# Designing an antibody against an HMA domain-containing protein

The target was an HMA domain-containing protein from Pseudomonadota.

Target sequence: MNIADIMLHVPADLSTKDRDNIERDIQGCDGVVSVHFSKVDAHLLEVAYDPQVVDSDTLRRHVAERGLAVSKIGL

Starting antibody Fv, with heavy (HC) and light (LC) chains each numbered sequentially: VH: QVQLQESGPGLVAPSQSLSITCTVSGFSLTSKSVNWVRQPPGKGLEWLGMISYGGGEQYNSALKSRLSISKDNSKSQVFLKMNSLHTDDTARYYCARSDLLIMDYWGQGTTVTVSS VL: DIVLTQSPASLSASVGETVTITCRASGNVGSDLAWYQQKQGKSPQLLVYYGSRLQDGVPSRFSGSGSGTQYSLKINSLQPDDFGSYYCQHSYTWSSTFGGGTKLEIK

In silico complex, binder last:
Amino acid sequence: MNIADIMLHVPADLSTKDRDNIERDIQGCDGVVSVHFSKVDAHLLEVAYDPQVVDSDTLRRHVAERGLAVSKIGL
Amino acid sequence: QVQLQESGPGLVAPSQSLSITCTVSGFSLTSKSVNWVRQPPGKGLEWLGMISYGGGEQYNSALKSRLSISKDNSKSQVFLKMNSLHTDDTARYYCARSDLLIMDYWGQGTTVTVSS
Amino acid sequence: DIVLTQSPASLSASVGETVTITCRASGNVGSDLAWYQQKQGKSPQLLVYYGSRLQDGVPSRFSGSGSGTQYSLKINSLQPDDFGSYYCQHSYTWSSTFGGGTKLEIK
């Protein structure tokens, strides 16, 4: 299993409930190893994943589909 | 089978508000997002905004101050409201379902004419 | 906002020819680019999504390609039913935008 990382830039003003829901939903995607919001920057969602199963574009689309402004940082 | 159908007022006076309803079937508004797109006569497509399955909203930045999108999941209806109409808002208005940001099913559209 | 520039704006071609329509983005759209066909008097219909994936039911003579800021739609062996308008569209940033369109007319 290969592991890659991506940072997603999200709105900083999400509620605790919204953050928990996003983490749960992304964790449920095939190929996701871990997901968490950054403790140091409220704009950042950190995702570790298996790139043979899912790609970073698909992960971005899942978050953006909630009606959020989402972009990739890095990859 | 997935279907979307727009229903609007047809003719509206300038400075008034436009309200259009998109009635959907064959999918749940809690599972897919709906977009609004318009097309002035003889011109191209212009994205207006969307409402997500979870209720999040995004709008075309040039029109944002005049637009609102809402929905009633239990009635399978999505609503577009546009305020302060002017003749340039004359267009065919479409709703379209999206799944992972792809507009895969479109309504037939409804024509709105803004004229005195 | 990312602006999409389609070219050409209009194109005349004969049945059986191969044509290519291009879409240039002012910024990287991450392959979140789709192509739509609109026949006269009809609603738009999805042809290609995510840059190169063909929607179910679309003939294989249609193909999409490109990445980053440059994308193309190719139509091999034009049929009479292929004439109409074509639009590219992205959904990478805060909002979706359409290209200006390409009108494909019979020669």

All structures here were computed, so every effect on binding is a prediction rather than a measurement.

## The contacts along target residues 57 to 67

The first mutant combined HC S52Y, HC L101M and LC Y92Q, and was predicted to underperform the starting design by a wide margin. HC Ser52 had hydrogen-bonded to the backbone of target Arg66, HC Leu101 had rested against target Arg61, Ala64 and Glu65, and LC Tyr92 had lain against target Arg60. The mutant could not be placed reliably on the target, and no single edit could be blamed.

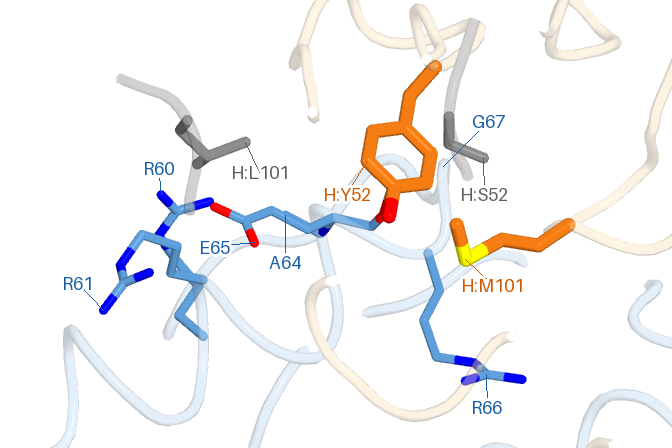
HC S52Y and HC L101M near target Arg61, Ala64, Glu65 and Arg66, with old side chains in gray, new ones in orange and target residues in blue. Each close-up shows one of several predicted models, with close polar atoms joined by dashes; the text follows the consensus of the predictions, so the two can differ.

When LC D32R was modeled, the complex was greatly destabilized. LC Asp32 had formed salt bridges with target Arg60 and Arg61, despite lying near the like charge of target Asp57. No dependable binding arrangement emerged, probably because the edit removed those bridges and pointed a positive charge at the arginines.

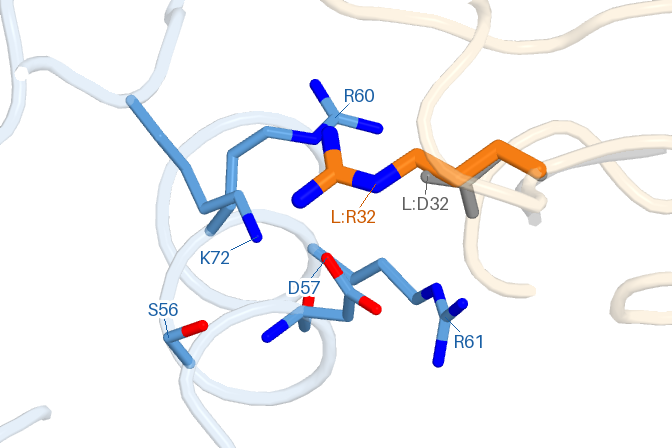
LC D32R overlaid on the earlier pose, near target Asp57, Arg60 and Arg61.

Together, LC S31L, LC Y50H and LC S91N greatly weakened the predicted interaction. LC Ser31 had only grazed target Arg61, LC Tyr50 had leaned on it, and LC Ser91 had hydrogen-bonded through its backbone to target Arg60. All three edits bordered the arginine pair, but the mutant's position was too uncertain to show which mattered.

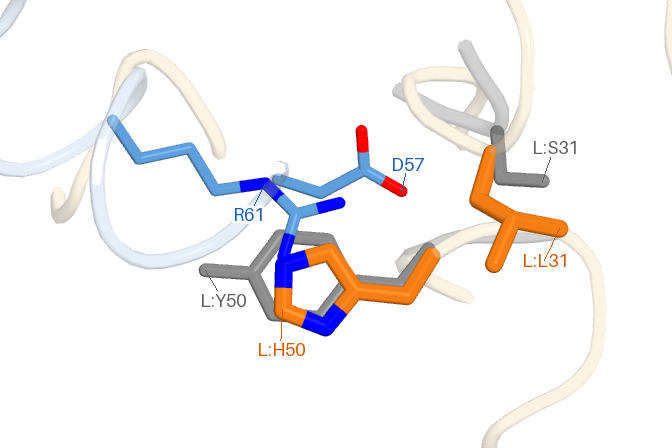
LC Y50H and LC S31L overlaid on the earlier pose, near target Asp57 and Arg61.

The mutant with HC Q58D, LC G30S and LC Y92Q was predicted to fall far short of the best design so far. HC Gln58 had hydrogen-bonded to the backbone of target Gly67, a role for which aspartate is poorly suited, being shorter and lacking a side-chain donor. LC Gly30 had only brushed target Asp57 and Arg61, while LC Tyr92 again lost the ring that lay against target Arg60. No trustworthy structure resulted, and the effects could not be separated.

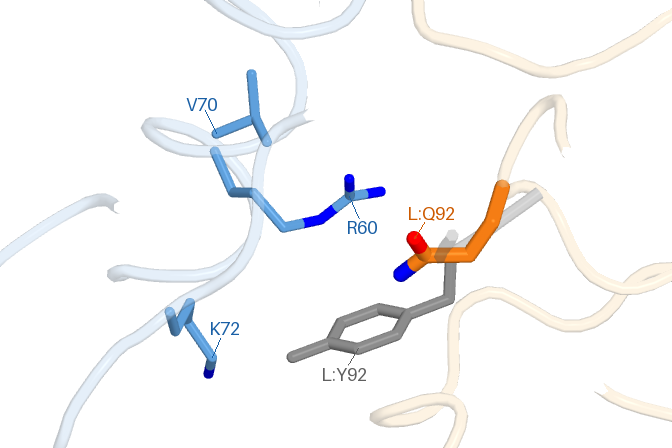
LC Y92Q overlaid on the earlier pose, near target Arg60, Val70 and Lys72.

Modeling LC Y50R destabilized the complex severely. The tyrosine had rested against target Arg61, and the mutant had no convincing placement. Repulsion between the new arginine and the target's was a plausible cause.

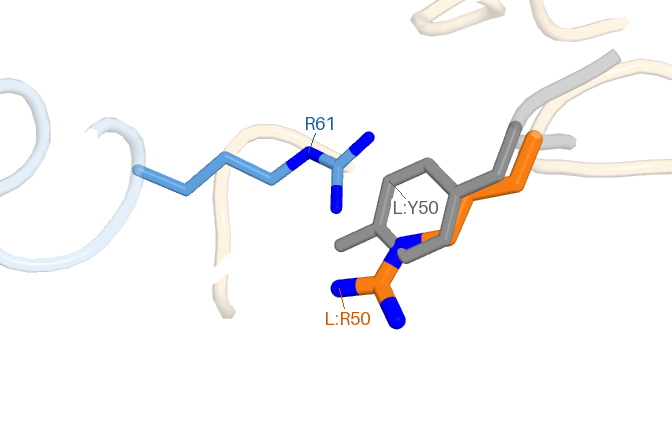
LC Y50R beside target Arg61.

The thing to know about LC D32F is that it greatly weakened the predicted interaction. An aromatic ring can stack on arginine, but it cannot replace the salt bridges to target Arg60 and Arg61, and the binder again found no reliable position. With LC D32R, this suggested that the site needed its compact, negative side chain.

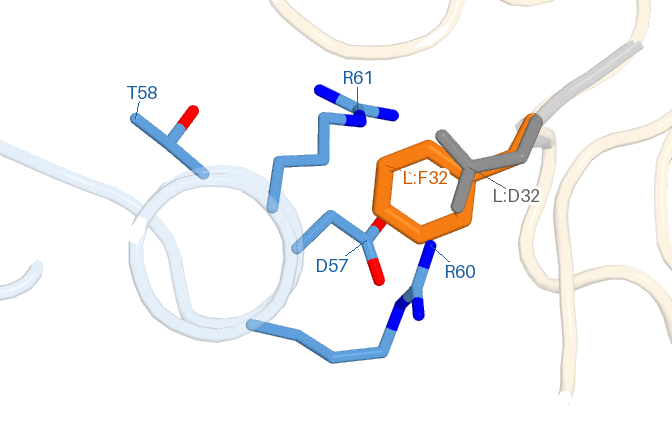
LC D32F overlaid on the earlier pose, near target Asp57, Arg60 and Arg61.

LC Y50G roughly matched the best design so far in the predictions and was not kept. The contact between LC Tyr50 and target Arg61 disappeared, while LC Ser31 gained packing and a backbone hydrogen bond with target Asp57, which may have compensated. The ring thus appeared dispensable, so the damage from LC Y50R probably came from what arginine added.

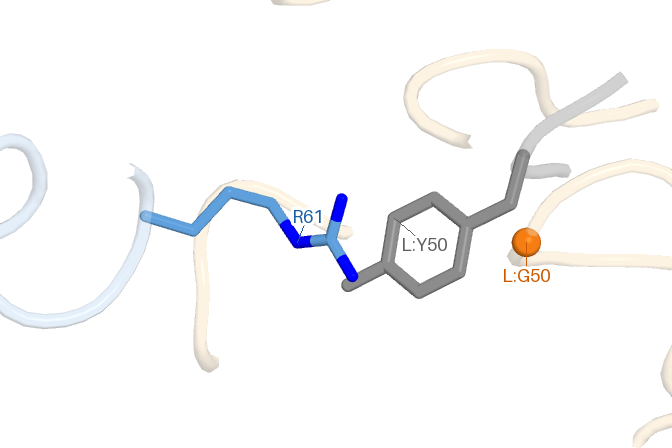
LC Y50G beside target Arg61.

## The heavy-chain loops at target Glu65 and Arg66, and LC Tyr92

When HC S33N, HC G54P and HC E57K were modeled together, the complex was greatly stabilized, and this mutant became the best design so far. HC Ser33 had scarcely reached target Glu65, whereas the longer asparagine hydrogen-bonded to its backbone. HC Gly54 had made no lasting contact, whereas proline sat against target Arg66 and may also have stiffened the loop. HC Lys57, like the glutamate before it, only skimmed target Gly67. Elsewhere, LC Tyr92 gained a hydrogen bond to the backbone of target Lys72. The credit belonged to the set, since none of these edits was tried alone.

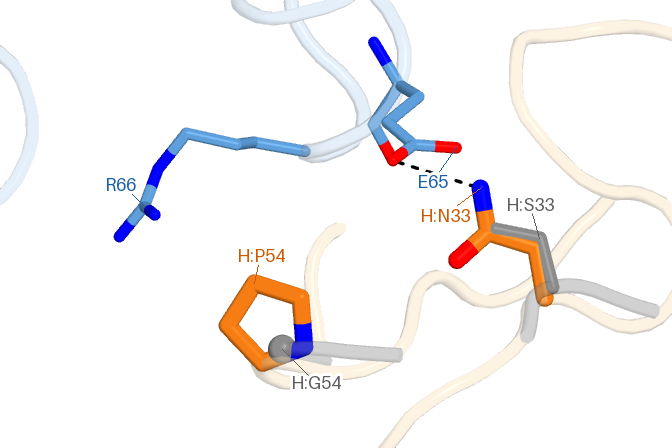
HC S33N and HC G54P beside target Glu65 and Arg66.

LC Y92M sharply weakened the predicted interaction. Besides bonding to target Lys72, the tyrosine had lain against target Arg60 and Ser71, but methionine kept no stable contact. LC Asp32 also lost its packing on target Arg61, and LC Ser91 its hydrogen bond to target Arg60. The broad, rigid ring therefore seemed to support its neighbors in a way that a flexible side chain could not.

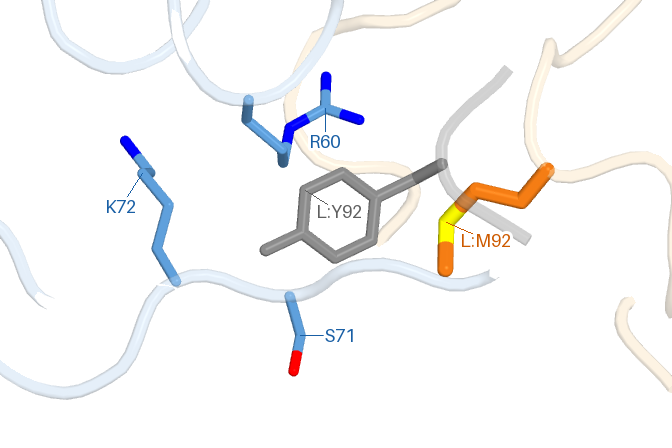
LC Y92M near target Arg60, Ser71 and Lys72.

LC Y92D was predicted to perform far below the best design so far. A negative charge near target Arg60 and Lys72 might look attractive, yet the mutant could not be positioned with confidence. As with methionine, the likely problem was the loss of tyrosine's shape and reach.

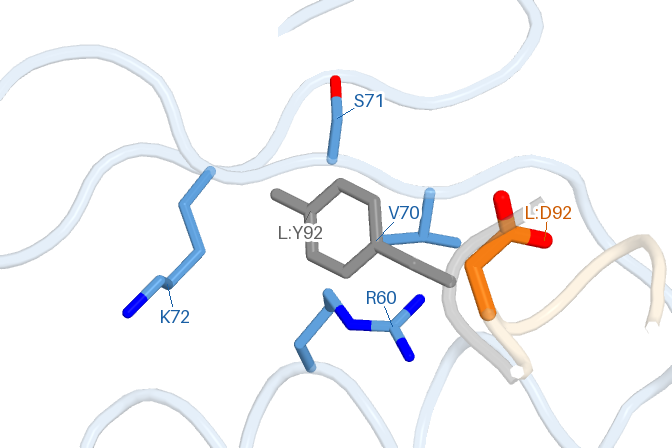
LC Y92D overlaid on the earlier pose, near target Arg60, Ser71 and Lys72.

With HC P54F, HC Q58G and LC Q55A, the modeled complex was greatly destabilized. HC Phe54 still touched target Arg66, but HC Gly58 lost the hydrogen bond to the backbone of target Gly67. HC Tyr53 lost its packing and hydrogen bond with target Arg66, and LC Ser31 its bond to target Asp57, although LC Trp94 gained contact with target Gly67. LC residue 55 had no regular target contact in either form. The bulkier ring or the missing glutamine could have disturbed the heavy-chain loop.

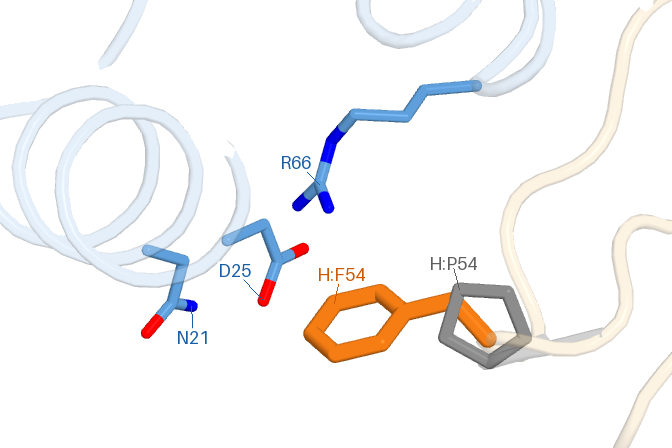
HC P54F near target Asn21, Asp25 and Arg66, with the earlier binder overlaid on the new pose.

## The margins of the interface and the arginine contacts

On its own, LC Q55A strengthened the predicted interaction and was carried forward. Neither glutamine nor alanine consistently touched the target, so the contacts did not explain the gain. The result did suggest that the previous mutant had suffered from one or both of its heavy-chain edits.

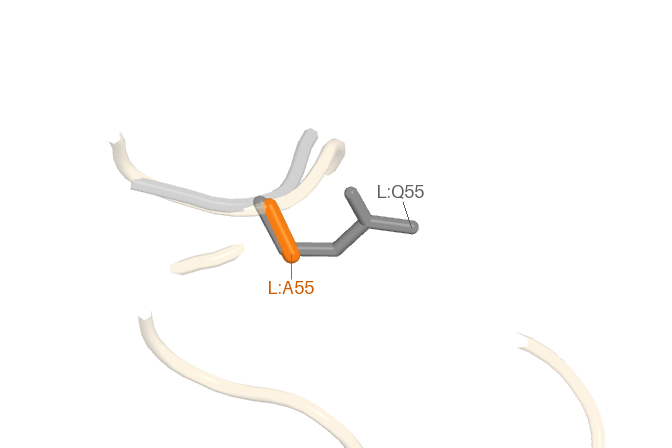
LC Q55A, with no target residue close enough to be drawn.

LC S95P was predicted to outperform the best design so far and replaced it. Neither residue made sustained contact with the target, but other contacts shifted. HC Tyr53 gained a hydrogen bond to target Asp25. Meanwhile, LC Ser31 lost a backbone bond to target Asp57, LC Tyr92 its bond to target Lys72, and LC Trp94 its packing on target Leu68. Proline restricts the backbone and may have steadied the third light-chain binding loop, though the contacts alone did not account for the improvement.

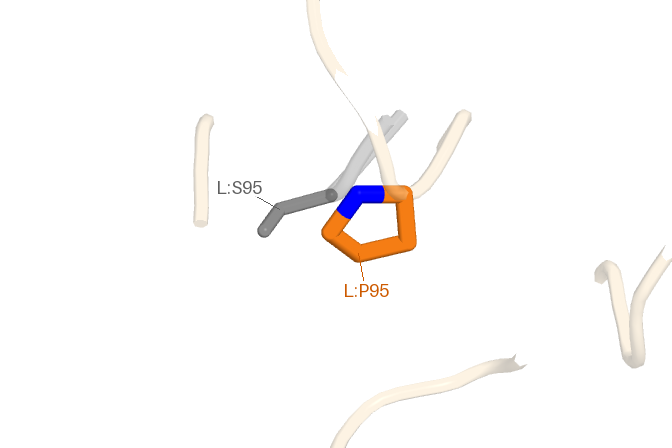
LC S95P, with no target residue within drawing range.

When LC S31D was modeled, the stability of the complex was essentially unaffected, and the edit was not kept. LC Ser31 had hydrogen-bonded to target Asp57 and Arg61. Aspartate lost those bonds and sat near the like charge of target Asp57. The small effect suggested that the bonds contributed little, or that attraction to the nearby arginines offset their loss.

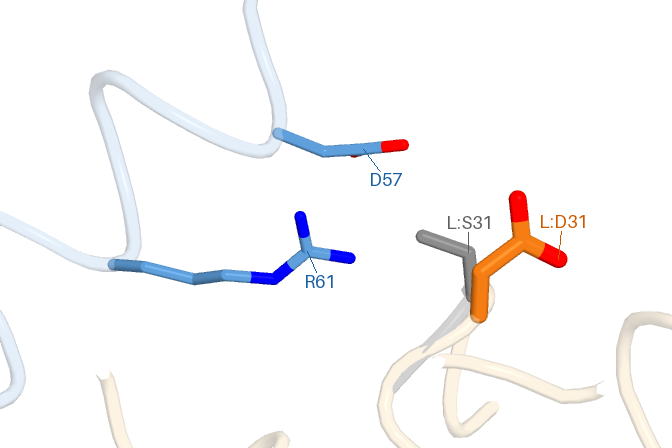
LC S31D beside target Asp57 and Arg61.

HC Y53F left the predicted interaction about the same, so tyrosine stayed. Removing the hydroxyl eliminated hydrogen bonds to target Asp25 and Arg66, but the ring still lay against target Glu65 and Arg66. Packing appeared to matter more here, perhaps because exposed polar groups can bond to water instead.

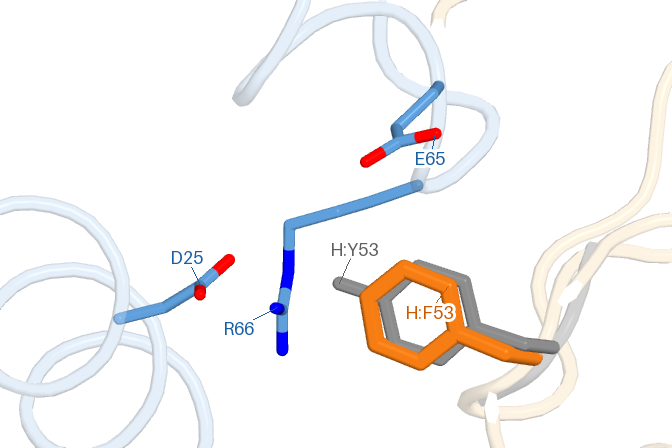
HC Y53F near target Asp25, Glu65 and Arg66.

The mutant carrying HC Y53L, LC D32N and LC Y92V was predicted to underperform the best design so far by a large margin. It removed the ring at target Glu65 and Arg66, the charge paired with target Arg60 and Arg61, and the ring against target Arg60. No reliable complex emerged. This agreed with the earlier light-chain results but did not isolate any edit.

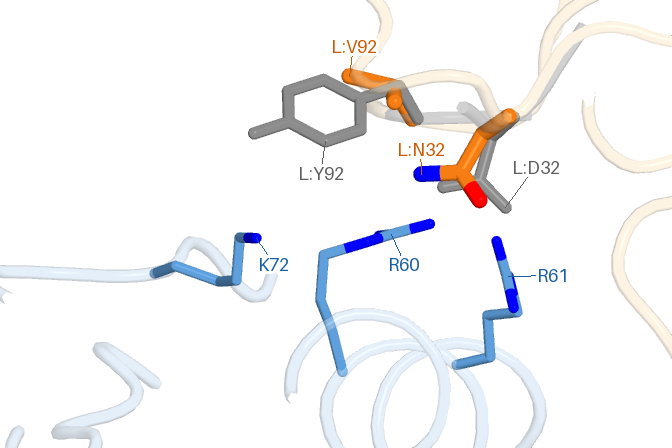
LC D32N and LC Y92V overlaid on the earlier pose, near target Arg60, Arg61 and Lys72.

## The whole interface

The best design overall carried HC S33N, HC G54P, HC E57K, LC Q55A and LC S95P. It was predicted to bind far better than the starting design, with a confidently modeled interface.

Final sequence: VH: QVQLQESGPGLVAPSQSLSITCTVSGFSLTSKNVNWVRQPPGKGLEWLGMISYPGGKQYNSALKSRLSISKDNSKSQVFLKMNSLHTDDTARYYCARSDLLIMDYWGQGTTVTVSS VL: DIVLTQSPASLSASVGETVTITCRASGNVGSDLAWYQQKQGKSPQLLVYYGSRLADGVPSRFSGSGSGTQYSLKINSLQPDDFGSYYCQHSYTWPSTFGGGTKLEIK

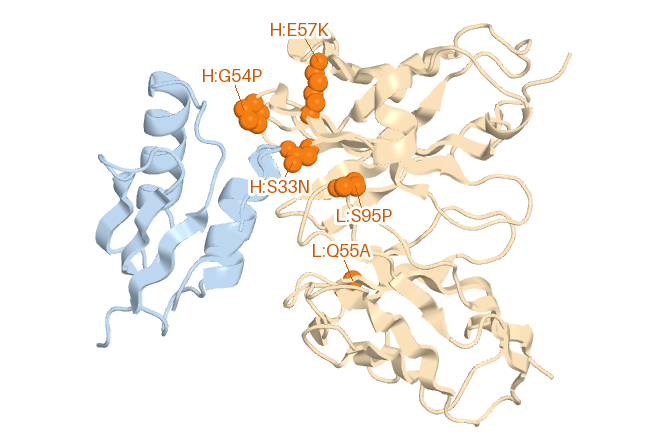
The final complex, with the target in pale blue, the binder in pale orange and side chains that differ from the start as orange spheres.

At target Arg60 and Arg61, the predictions favored the negative charge of LC Asp32 and the broad ring of LC Tyr92. HC Leu100 and HC Leu101 supplied nonpolar packing along the same helix, though neither was tested alone.

At target Glu65 to Gly67, the favored design offered small or amide side chains to the target backbone, through HC Asn33, HC Ser52 and HC Gln58. It also packed HC Pro54 and an aromatic ring at HC 53 against target Arg66. Outside the direct contacts, the predictions preferred LC Ala55 and LC Pro95.

The hydroxyl of HC Tyr53, the hydrogen bonds of LC Ser31 and the ring of LC Tyr50 each appeared dispensable. The predictions argued against placing arginine opposite the target's arginine pair, giving up the salt bridges of LC Asp32, or replacing LC Tyr92 with a nonaromatic side chain.